The patch of target covered by this binder was mostly loop, rich in aromatic side chains and exposed backbone, with short stretches of helix at its edges. It belonged to a DUF2247 family protein from an unclassified Bartonella, and the sequence used may be just one domain of that protein.

The target: MYQQILHHELSNILPNLSLADLAFGIKNHFLTVDQAKKYVTESLTENSSAELYALILEDDNHVVSHVILSHYDEYNTLHQQKLWSYIFLTWIDTYKPLDDKRFSYTDYFVGNLNYPEALKTIVSYFPLPKGQAGGFDWLDKQRHLIRQALAEELQINKD

The starting design, a 65-residue minibinder: MLTREEIRERVEKAAEKGLMLVIRHEGEIWAIPPGHKPGNALPEGVSPEEVEELPAEDYDKVRSE

Modelled complex:
């Protein structure tokens, strides 16, 4: 695990993630079980299910992990890929915008998703398309553009 | 011909010296900065002559070749 998102950062980015969403993050090493549990704890309301209340009371993180991962939706992986791409790119822009390691964090993230075509332009070591020029500043710009496109596609921040 | 594992090993050795690894293979330029760990998407069939260690500050220049 190269770098992980903290539960309060995740909640600030997207406050209404499902257990299936959290399962995808855990499975792909974007989020630890401990941080997922804390995220659930902070998101509880009086209308939350008995399952969620039982989850936050469970002291054994192996059991917590098993319960969350049981919600993994193998039939919705493209949506989850896009959702977590938005989360990660927003996390970089919000919490790591001047971190010199932001490009290596990005390489790790995209590699864990097995290099989706839409994300190849933000991988620091991939060849550029013929006739393109770009260094680290270009990578930052591509990350901003991709994040904005994902927000629009996922309808995030619609009123 | 270098395997992907051998390329990753060269990336690590270059990074210990503060150098990036550059691969010029089949008309494409792969520039791996020090501290970056490439996954399974490295090119195959790379000869040792196609691999170069360059100063990391040349990243922008190499990427724009």
């Amino acid at each position: 695990m190269y770098q992980q998102i903290l539960h309060h950062e995740l909640s600030n980015i997207l406050p209404n993630l499902s257990l299936a969403d959290l399962a995808f993050g855990i499975k792909n090493h974007f989020l630890t079980v401990d941080q997922a549990k804390k995220y659930v704890t902070e998101s509880l309301t009086e209308n939350s299910s008995a399952e969620l209340y039982a989850l936050i009371l469970e002291d054994d993180n192996h059991v917590v992990s098993h319960v969350i991962l049981s919600h993994y939706d193998e039939y919705n992986t493209l949506h989850q890929q896009k959702l977590w791409s938005y989360i990660f790119l927003t996390w970089i822009d919000t919490y790591k915008p001047l971190d010199d390691k932001r490009f290596s964090y990005t390489d790790y993230f995209v590699g864990n998703l097995n290099y989706p075509e839409a994300l190849k332009t933000i991988v620091s070591y991939f060849p550029l398309p013929k006739g393109q020029a770009g260094g680290f500043d270009w990578l930052d710009k591509q990350r901003h553009l991709i994040r904005q496109a994902l927000a629009e596609e996922l309808q995030i921040n619609k009123d | 011909m270098l395997t992907r594992e051998e390329i990753r090993e060269r990336v690590e050795k270059a990074a210990e010296k503060g150098l990036m690894l550059v691969i010029r293979h089949e008309g494409e330029i792969w520039a791996i900065p020090p501290g970056h760990k490439p996954g399974n998407a490295l090119p195959e069939g790379v000869s040792p002559e196609e691999v170069e260690e360059l100063p990391a500050e040349d990243y922008d220049k190499v990427r724009s070749e």

Every structure here, and every gain, loss or tie, was computed rather than measured.

The binder laid its second strand, residues E28 to I32, along the target's Y125, F126 and P127. The loop that followed reached the target's F103, S104, D107 and Y115, while the binder's second helix sat against the stretch around G135 and F136. Each mutant carried one replacement and was compared with the reference, the best design so far, which at first was the starting design.

Variant R63L, scored against the target, showed a large loss in predicted affinity. In the binder's second helix, the arginine had hydrogen-bonded to the backbone of the target's F126 and rested against L128. Leucine is shorter and has no side-chain donor, so it probably could not anchor that loop. The mutant had no reliably modelled binding position, leaving no new contacts to inspect.

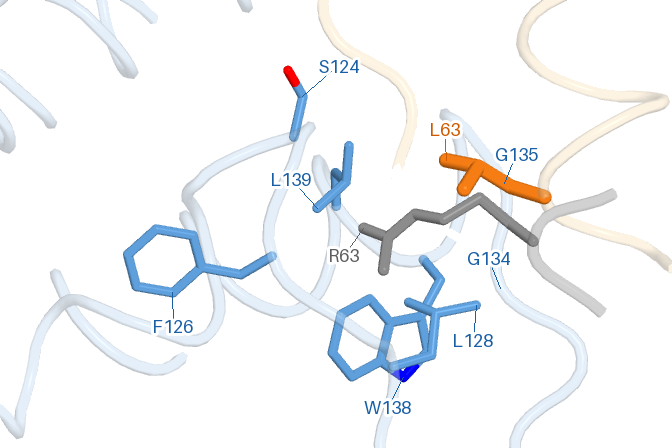
R63L near the target's S124, F126, L128 and G134, with the old side chain in gray, the new one in orange and target residues in blue, as in all the close-ups. In every panel, a dashed line is a polar contact in that particular model; the text goes by what most predictions agree on, which may be fewer bonds.

Y59V was a large predicted loss for binding. One turn earlier on the same helix, the tyrosine had nestled among the target's S124, G135, F136 and L139 and hydrogen-bonded to the S124 backbone. With valine, the complex could not be modelled with confidence. Both the ring and its hydroxyl were gone, so this mutant alone could not say which mattered.

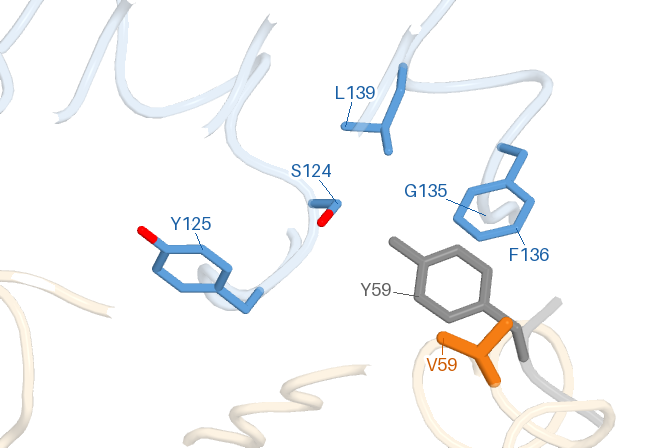
Y59V among the target's S124, G135, F136 and L139.

E28M appeared inconsequential for predicted binding. On the binder's second strand, methionine leaned on the target's P127 just as glutamate had, and the binder's A41 picked up a contact with Y125. A proline ring offers a nonpolar surface, so the flexible carbon chain common to both residues was probably more useful than the charge. The reference kept its glutamate.

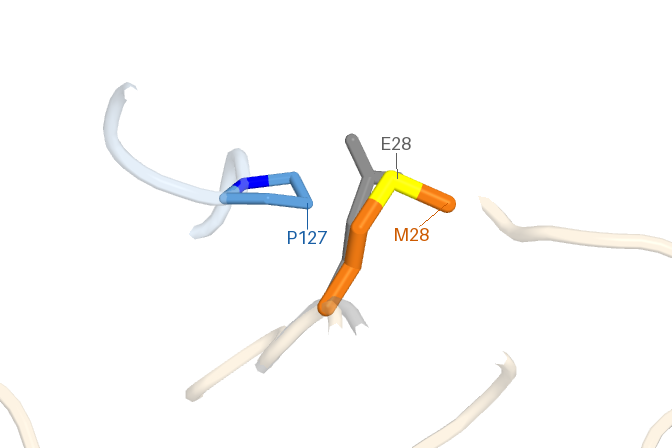
E28M beside the target's P127.

With H36K installed, the binder was predicted to be far inferior. This loop histidine had lain against the target's F103 and S104 while hydrogen-bonding to D107 and S124. Lysine formed a salt bridge with D107, hydrogen-bonded to S104 and touched Y125, and the binder's R63 added a bond to the G134 backbone. But the F103 contact and the S124 bond disappeared. A compact ring that can bridge polar partners seemed to suit this spot better than a flexible, charged chain.

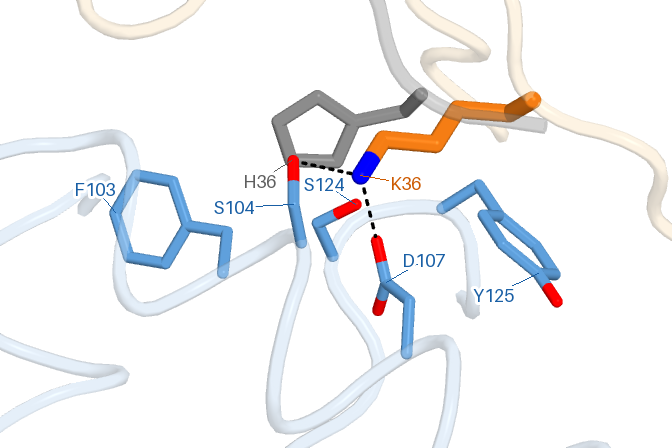
H36K with the target's F103, S104, D107, S124 and Y125.

The thing to know about L19Q was that it strengthened the predicted interaction with the target. Position 19 lay on the binder's first strand, and neither leucine nor glutamine kept any lasting contact with the target, so the contacts did not explain the gain. A polar side chain may simply have suited the binder's own surface there. This mutant became the reference.

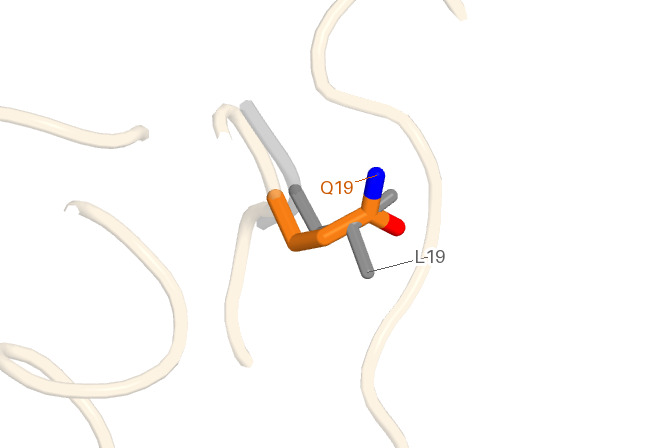
L19Q, with no target residue near enough to be drawn.

Variant D60E, built on that new reference, came out with a large loss in predicted affinity. The aspartate, in the binder's second helix, had hydrogen-bonded to the backbone of the target's F136. Glutamate kept that bond and lay against G135, so no missing contact accounted for the drop. Perhaps the longer side chain could reach the same backbone only in a less comfortable geometry.

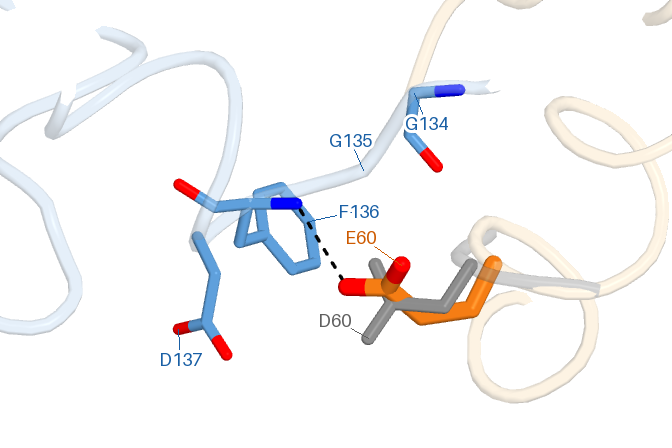
D60E beside the target's G134, G135, F136 and D137.

V11I was a predicted gain for binding. This position, in the binder's first helix, had no persistent contact with the target before or after. The added methylene might have filled out the binder's own interior and steadied its binding face, though the contacts offered no evidence either way. The replacement joined L19Q in the reference.

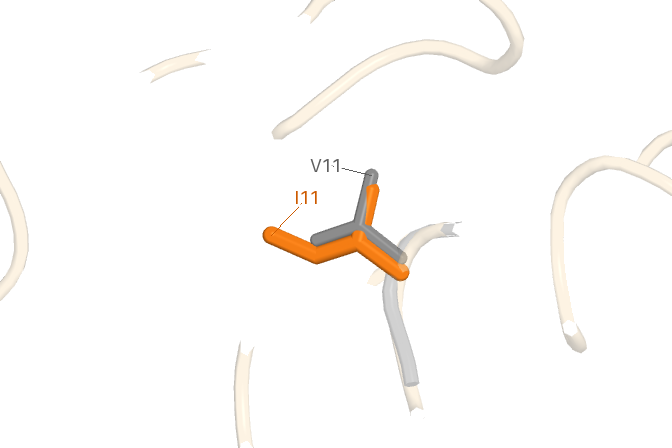
V11I, with no target residue within drawing range.

A31S appeared detrimental to predicted binding. On the binder's second strand, the alanine had made a backbone-to-backbone hydrogen bond with the target's Y125, whereas serine only grazed S124 and Y125. The binder's R63 also shifted, gaining a hydrogen bond to the G134 backbone but losing its snug fit against G134 and G135. Serine has the same backbone groups as alanine, so its hydroxyl presumably disturbed how the strand sat.

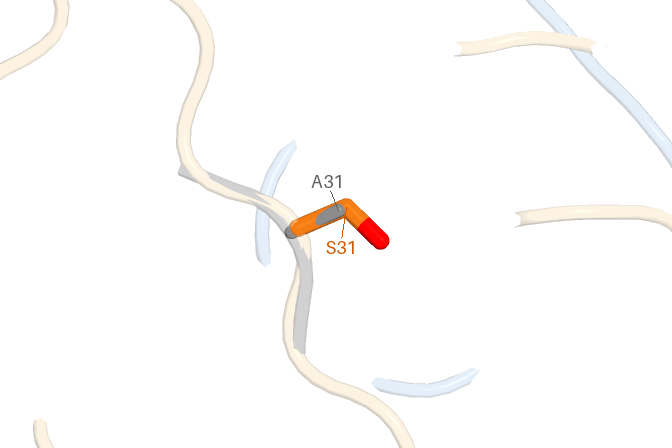
A31S, shown without target residues because none lies close enough.

With A41I installed, the binder was predicted to be about equivalent. The loop alanine had touched the target's Y115 and F126, and isoleucine extended this to Y125. Elsewhere, the hydrogen bond to Y115 passed from the backbone of the binder's P38 to that of G39, R63 gained a bond to the Y125 backbone, and H36 lost touch with Y125. The aromatic patch seemed to accept a bigger nonpolar group without rewarding it, and alanine stayed.

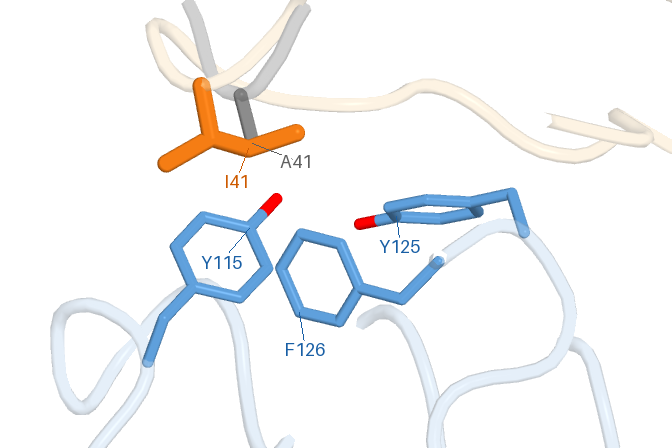
A41I against the target's Y115, Y125 and F126.

The thing to know about D60F was that it greatly weakened the predicted interaction. Phenylalanine cannot supply the side-chain hydrogen bond that aspartate had made to the target's F136 backbone, and no dependable model of the complex emerged. Taken with D60E, this suggested a site that needed a short polar side chain and had little room for more.

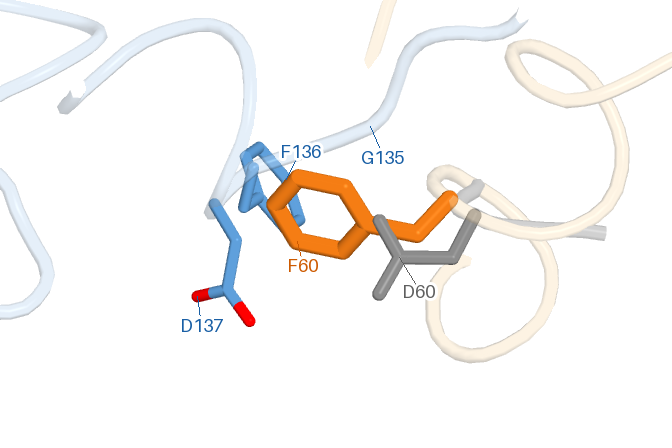
D60F laid onto the earlier design's pose, near the target's G135, F136 and D137.

Variant I29T, scored against the target, gave essentially no change in predicted affinity. On the binder's second strand, isoleucine had only brushed the target's F126 and P127, and threonine brushed these and L128. Both residues are beta-branched and comfortable in strands, which may have been enough at so peripheral a position. The replacement was not kept.

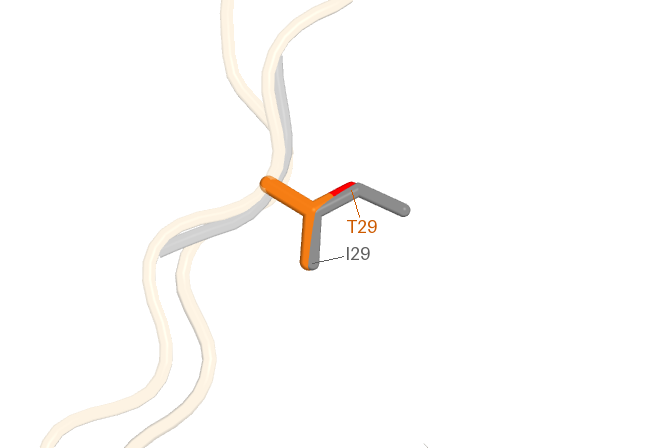
I29T, with no target residue close enough to appear.

R63Y was a large loss for binding in the predictions. In the current reference, the arginine hydrogen-bonded to the backbones of the target's S124 and F126 and lay along L128, G134 and G135, while its own backbone bonded to that of G134. The tyrosine mutant could not be placed on the target with any certainty. As with leucine, the likely problem was the loss of a long side chain able to donate to several backbone carbonyls, a job that a rigid ring with a single hydroxyl does poorly.

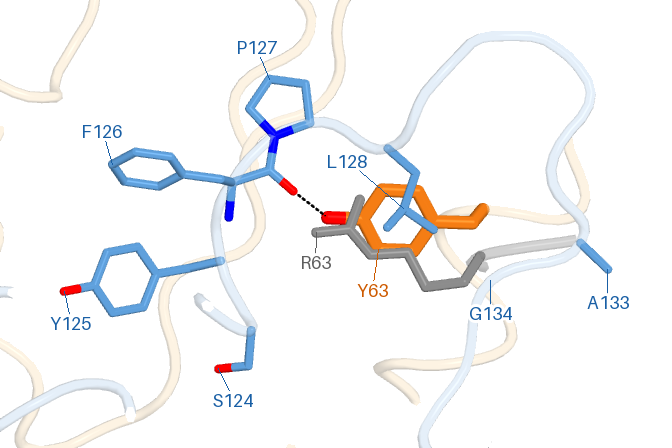
R63Y beside the target's S124 to L128 stretch, A133 and G134.

A41R appeared harmful to predicted binding. Arginine preserved alanine's contacts with the target's Y115 and F126 and added a hydrogen bond to N114, but it brought a positive charge close to the target's K120. Several neighbouring contacts rearranged much as they had with isoleucine, and in addition the binder's W30 gained Y125 while P33 lost S124. Since isoleucine had been tolerated, repulsion from K120 was a plausible cause, although arginine's greater length may have contributed.

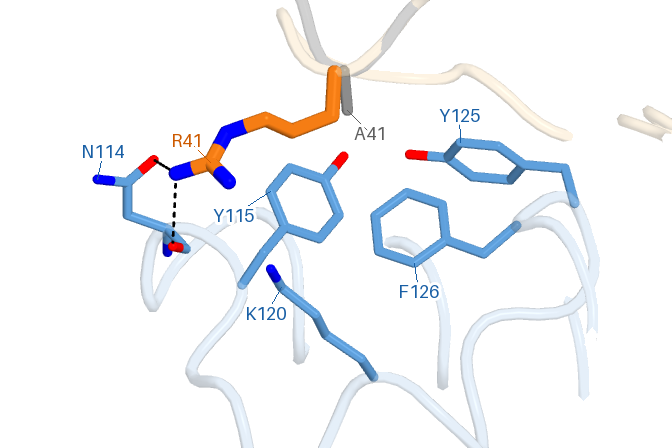
A41R with the target's N114, Y115, K120, Y125 and F126.

With P33R installed, the binder was expected to perform about as well as the reference. At the start of the binder's loop, proline had rested on the target's S124. Arginine lay against F136 instead, as the binder's D60 now did too. Trading one modest contact for another apparently evened out, and the proline remained.

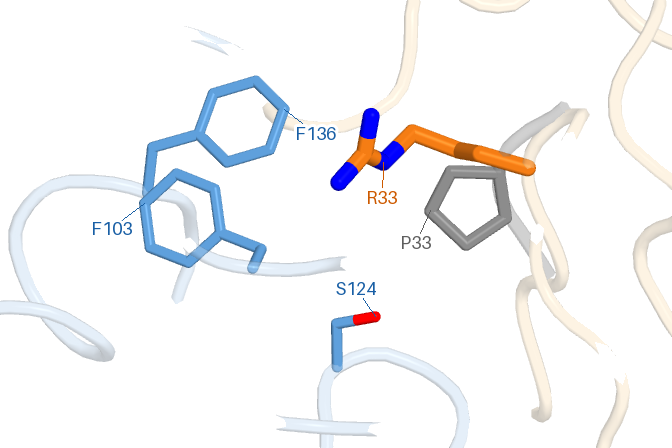
P33R near the target's F103, S124 and F136.

The thing to know about Y59F was that it sharply weakened the modelled interaction. Phenylalanine kept the ring's contacts with the target's S124, G135, F136 and L139, but lacked the hydroxyl that had bonded to the S124 backbone. That pointed to the hydrogen bond as a crucial part of tyrosine's role, a reading that also fitted the valine mutant. Filling the space was evidently not enough.

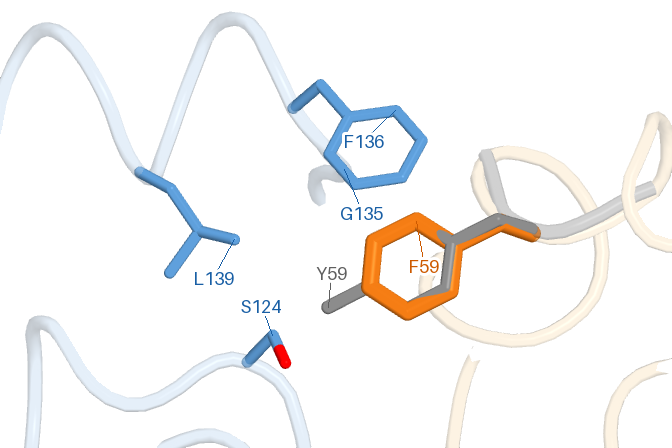
Y59F among the target's S124, G135, F136 and L139.

Variant G35I brought a large drop in predicted affinity. The loop glycine had merely skimmed the target's S104, and isoleucine made only glancing contact with D100, K101 and S104. The binder's W30 gained a contact with Y125, but P33 and Y59 lost their close fit against S124, and the P38 backbone lost its bond to Y115. Glycine permits backbone angles that isoleucine resists, so the replacement may have distorted the loop carrying H36.

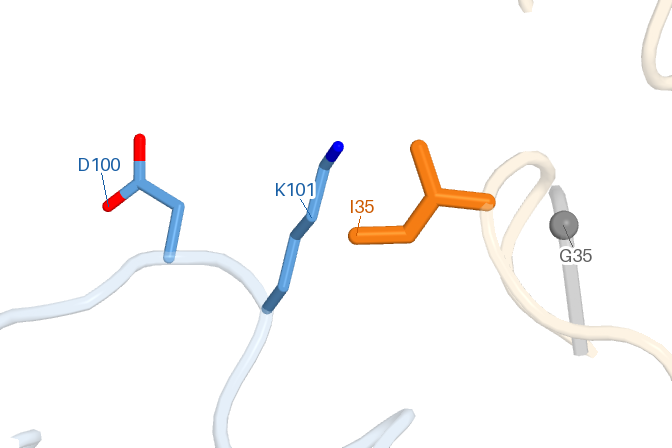
G35I near the target's D100 and K101.

I32Y was binding-neutral in the predictions. On the binder's second strand, tyrosine sat against the target's Y125 as isoleucine had, and the binder's A41 also came into contact with Y125. Either an aliphatic or an aromatic surface seemed to serve, so the reference was unchanged.

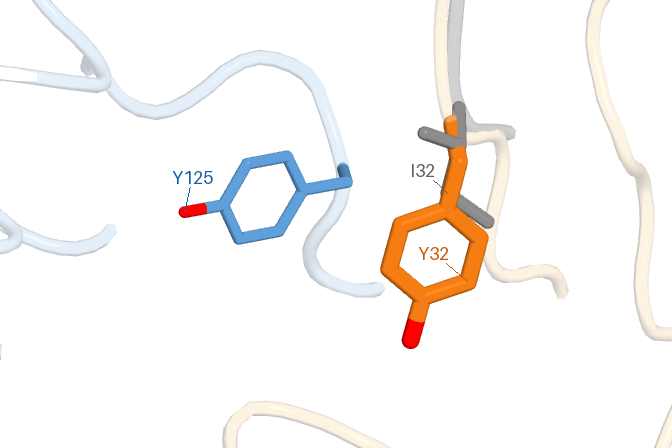
I32Y against the target's Y125.

E28I appeared strongly detrimental to predicted binding. Glutamate had leaned on the target's P127, but the isoleucine mutant yielded no trustworthy bound arrangement. Methionine had been tolerated, so losing the charge was an unlikely explanation. Branching close to the backbone may have fitted poorly here, though there were no new contacts to confirm it.

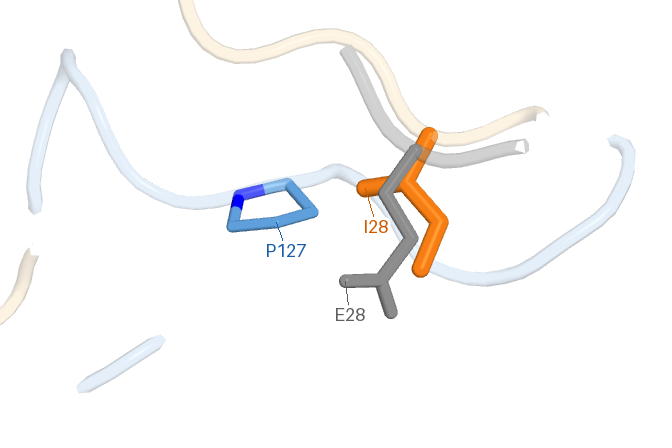
E28I beside the target's P127.

The best design overall carried only L19Q and V11I. It was predicted to bind far better than the starting design, and its interface was modelled with confidence.

The final sequence: MLTREEIRERIEKAAEKGQMLVIRHEGEIWAIPPGHKPGNALPEGVSPEEVEELPAEDYDKVRSE

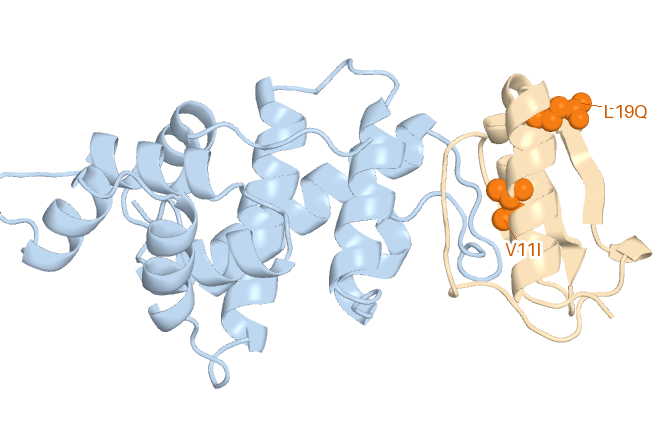
The whole final complex, with the target in pale blue, the binder in pale orange and the side chains that differ from the start as orange spheres.

For this target, the predictions favored a binder that satisfied exposed loop backbone with precisely sized polar groups. On the binder's second helix, that meant tyrosine at 59, with its hydroxyl on the target's S124 backbone, a short aspartate at 60 for the F136 backbone, and arginine at 63 for the S124 and F126 backbones. In the binder's loop, they favored histidine at 36, bridging the target's D107 and S124, with glycine just before it. On the strand, alanine at 31 preserved the backbone pairing with Y125, next to the untested W30 on F126 and P127.

Binder positions 29, 32 and 33 accepted the alternatives tried, 41 took small or larger nonpolar groups, and 28 accepted long, unbranched side chains. The predictions argued against removing or resizing the polar anchors, putting bulk at 35, adding a hydroxyl at 31, branching at 28, or placing a positive charge near the target's K120. The only predicted gains came from glutamine at 19 and isoleucine at 11, both away from the interface, which made the body of the binder the more promising place to look for improvement.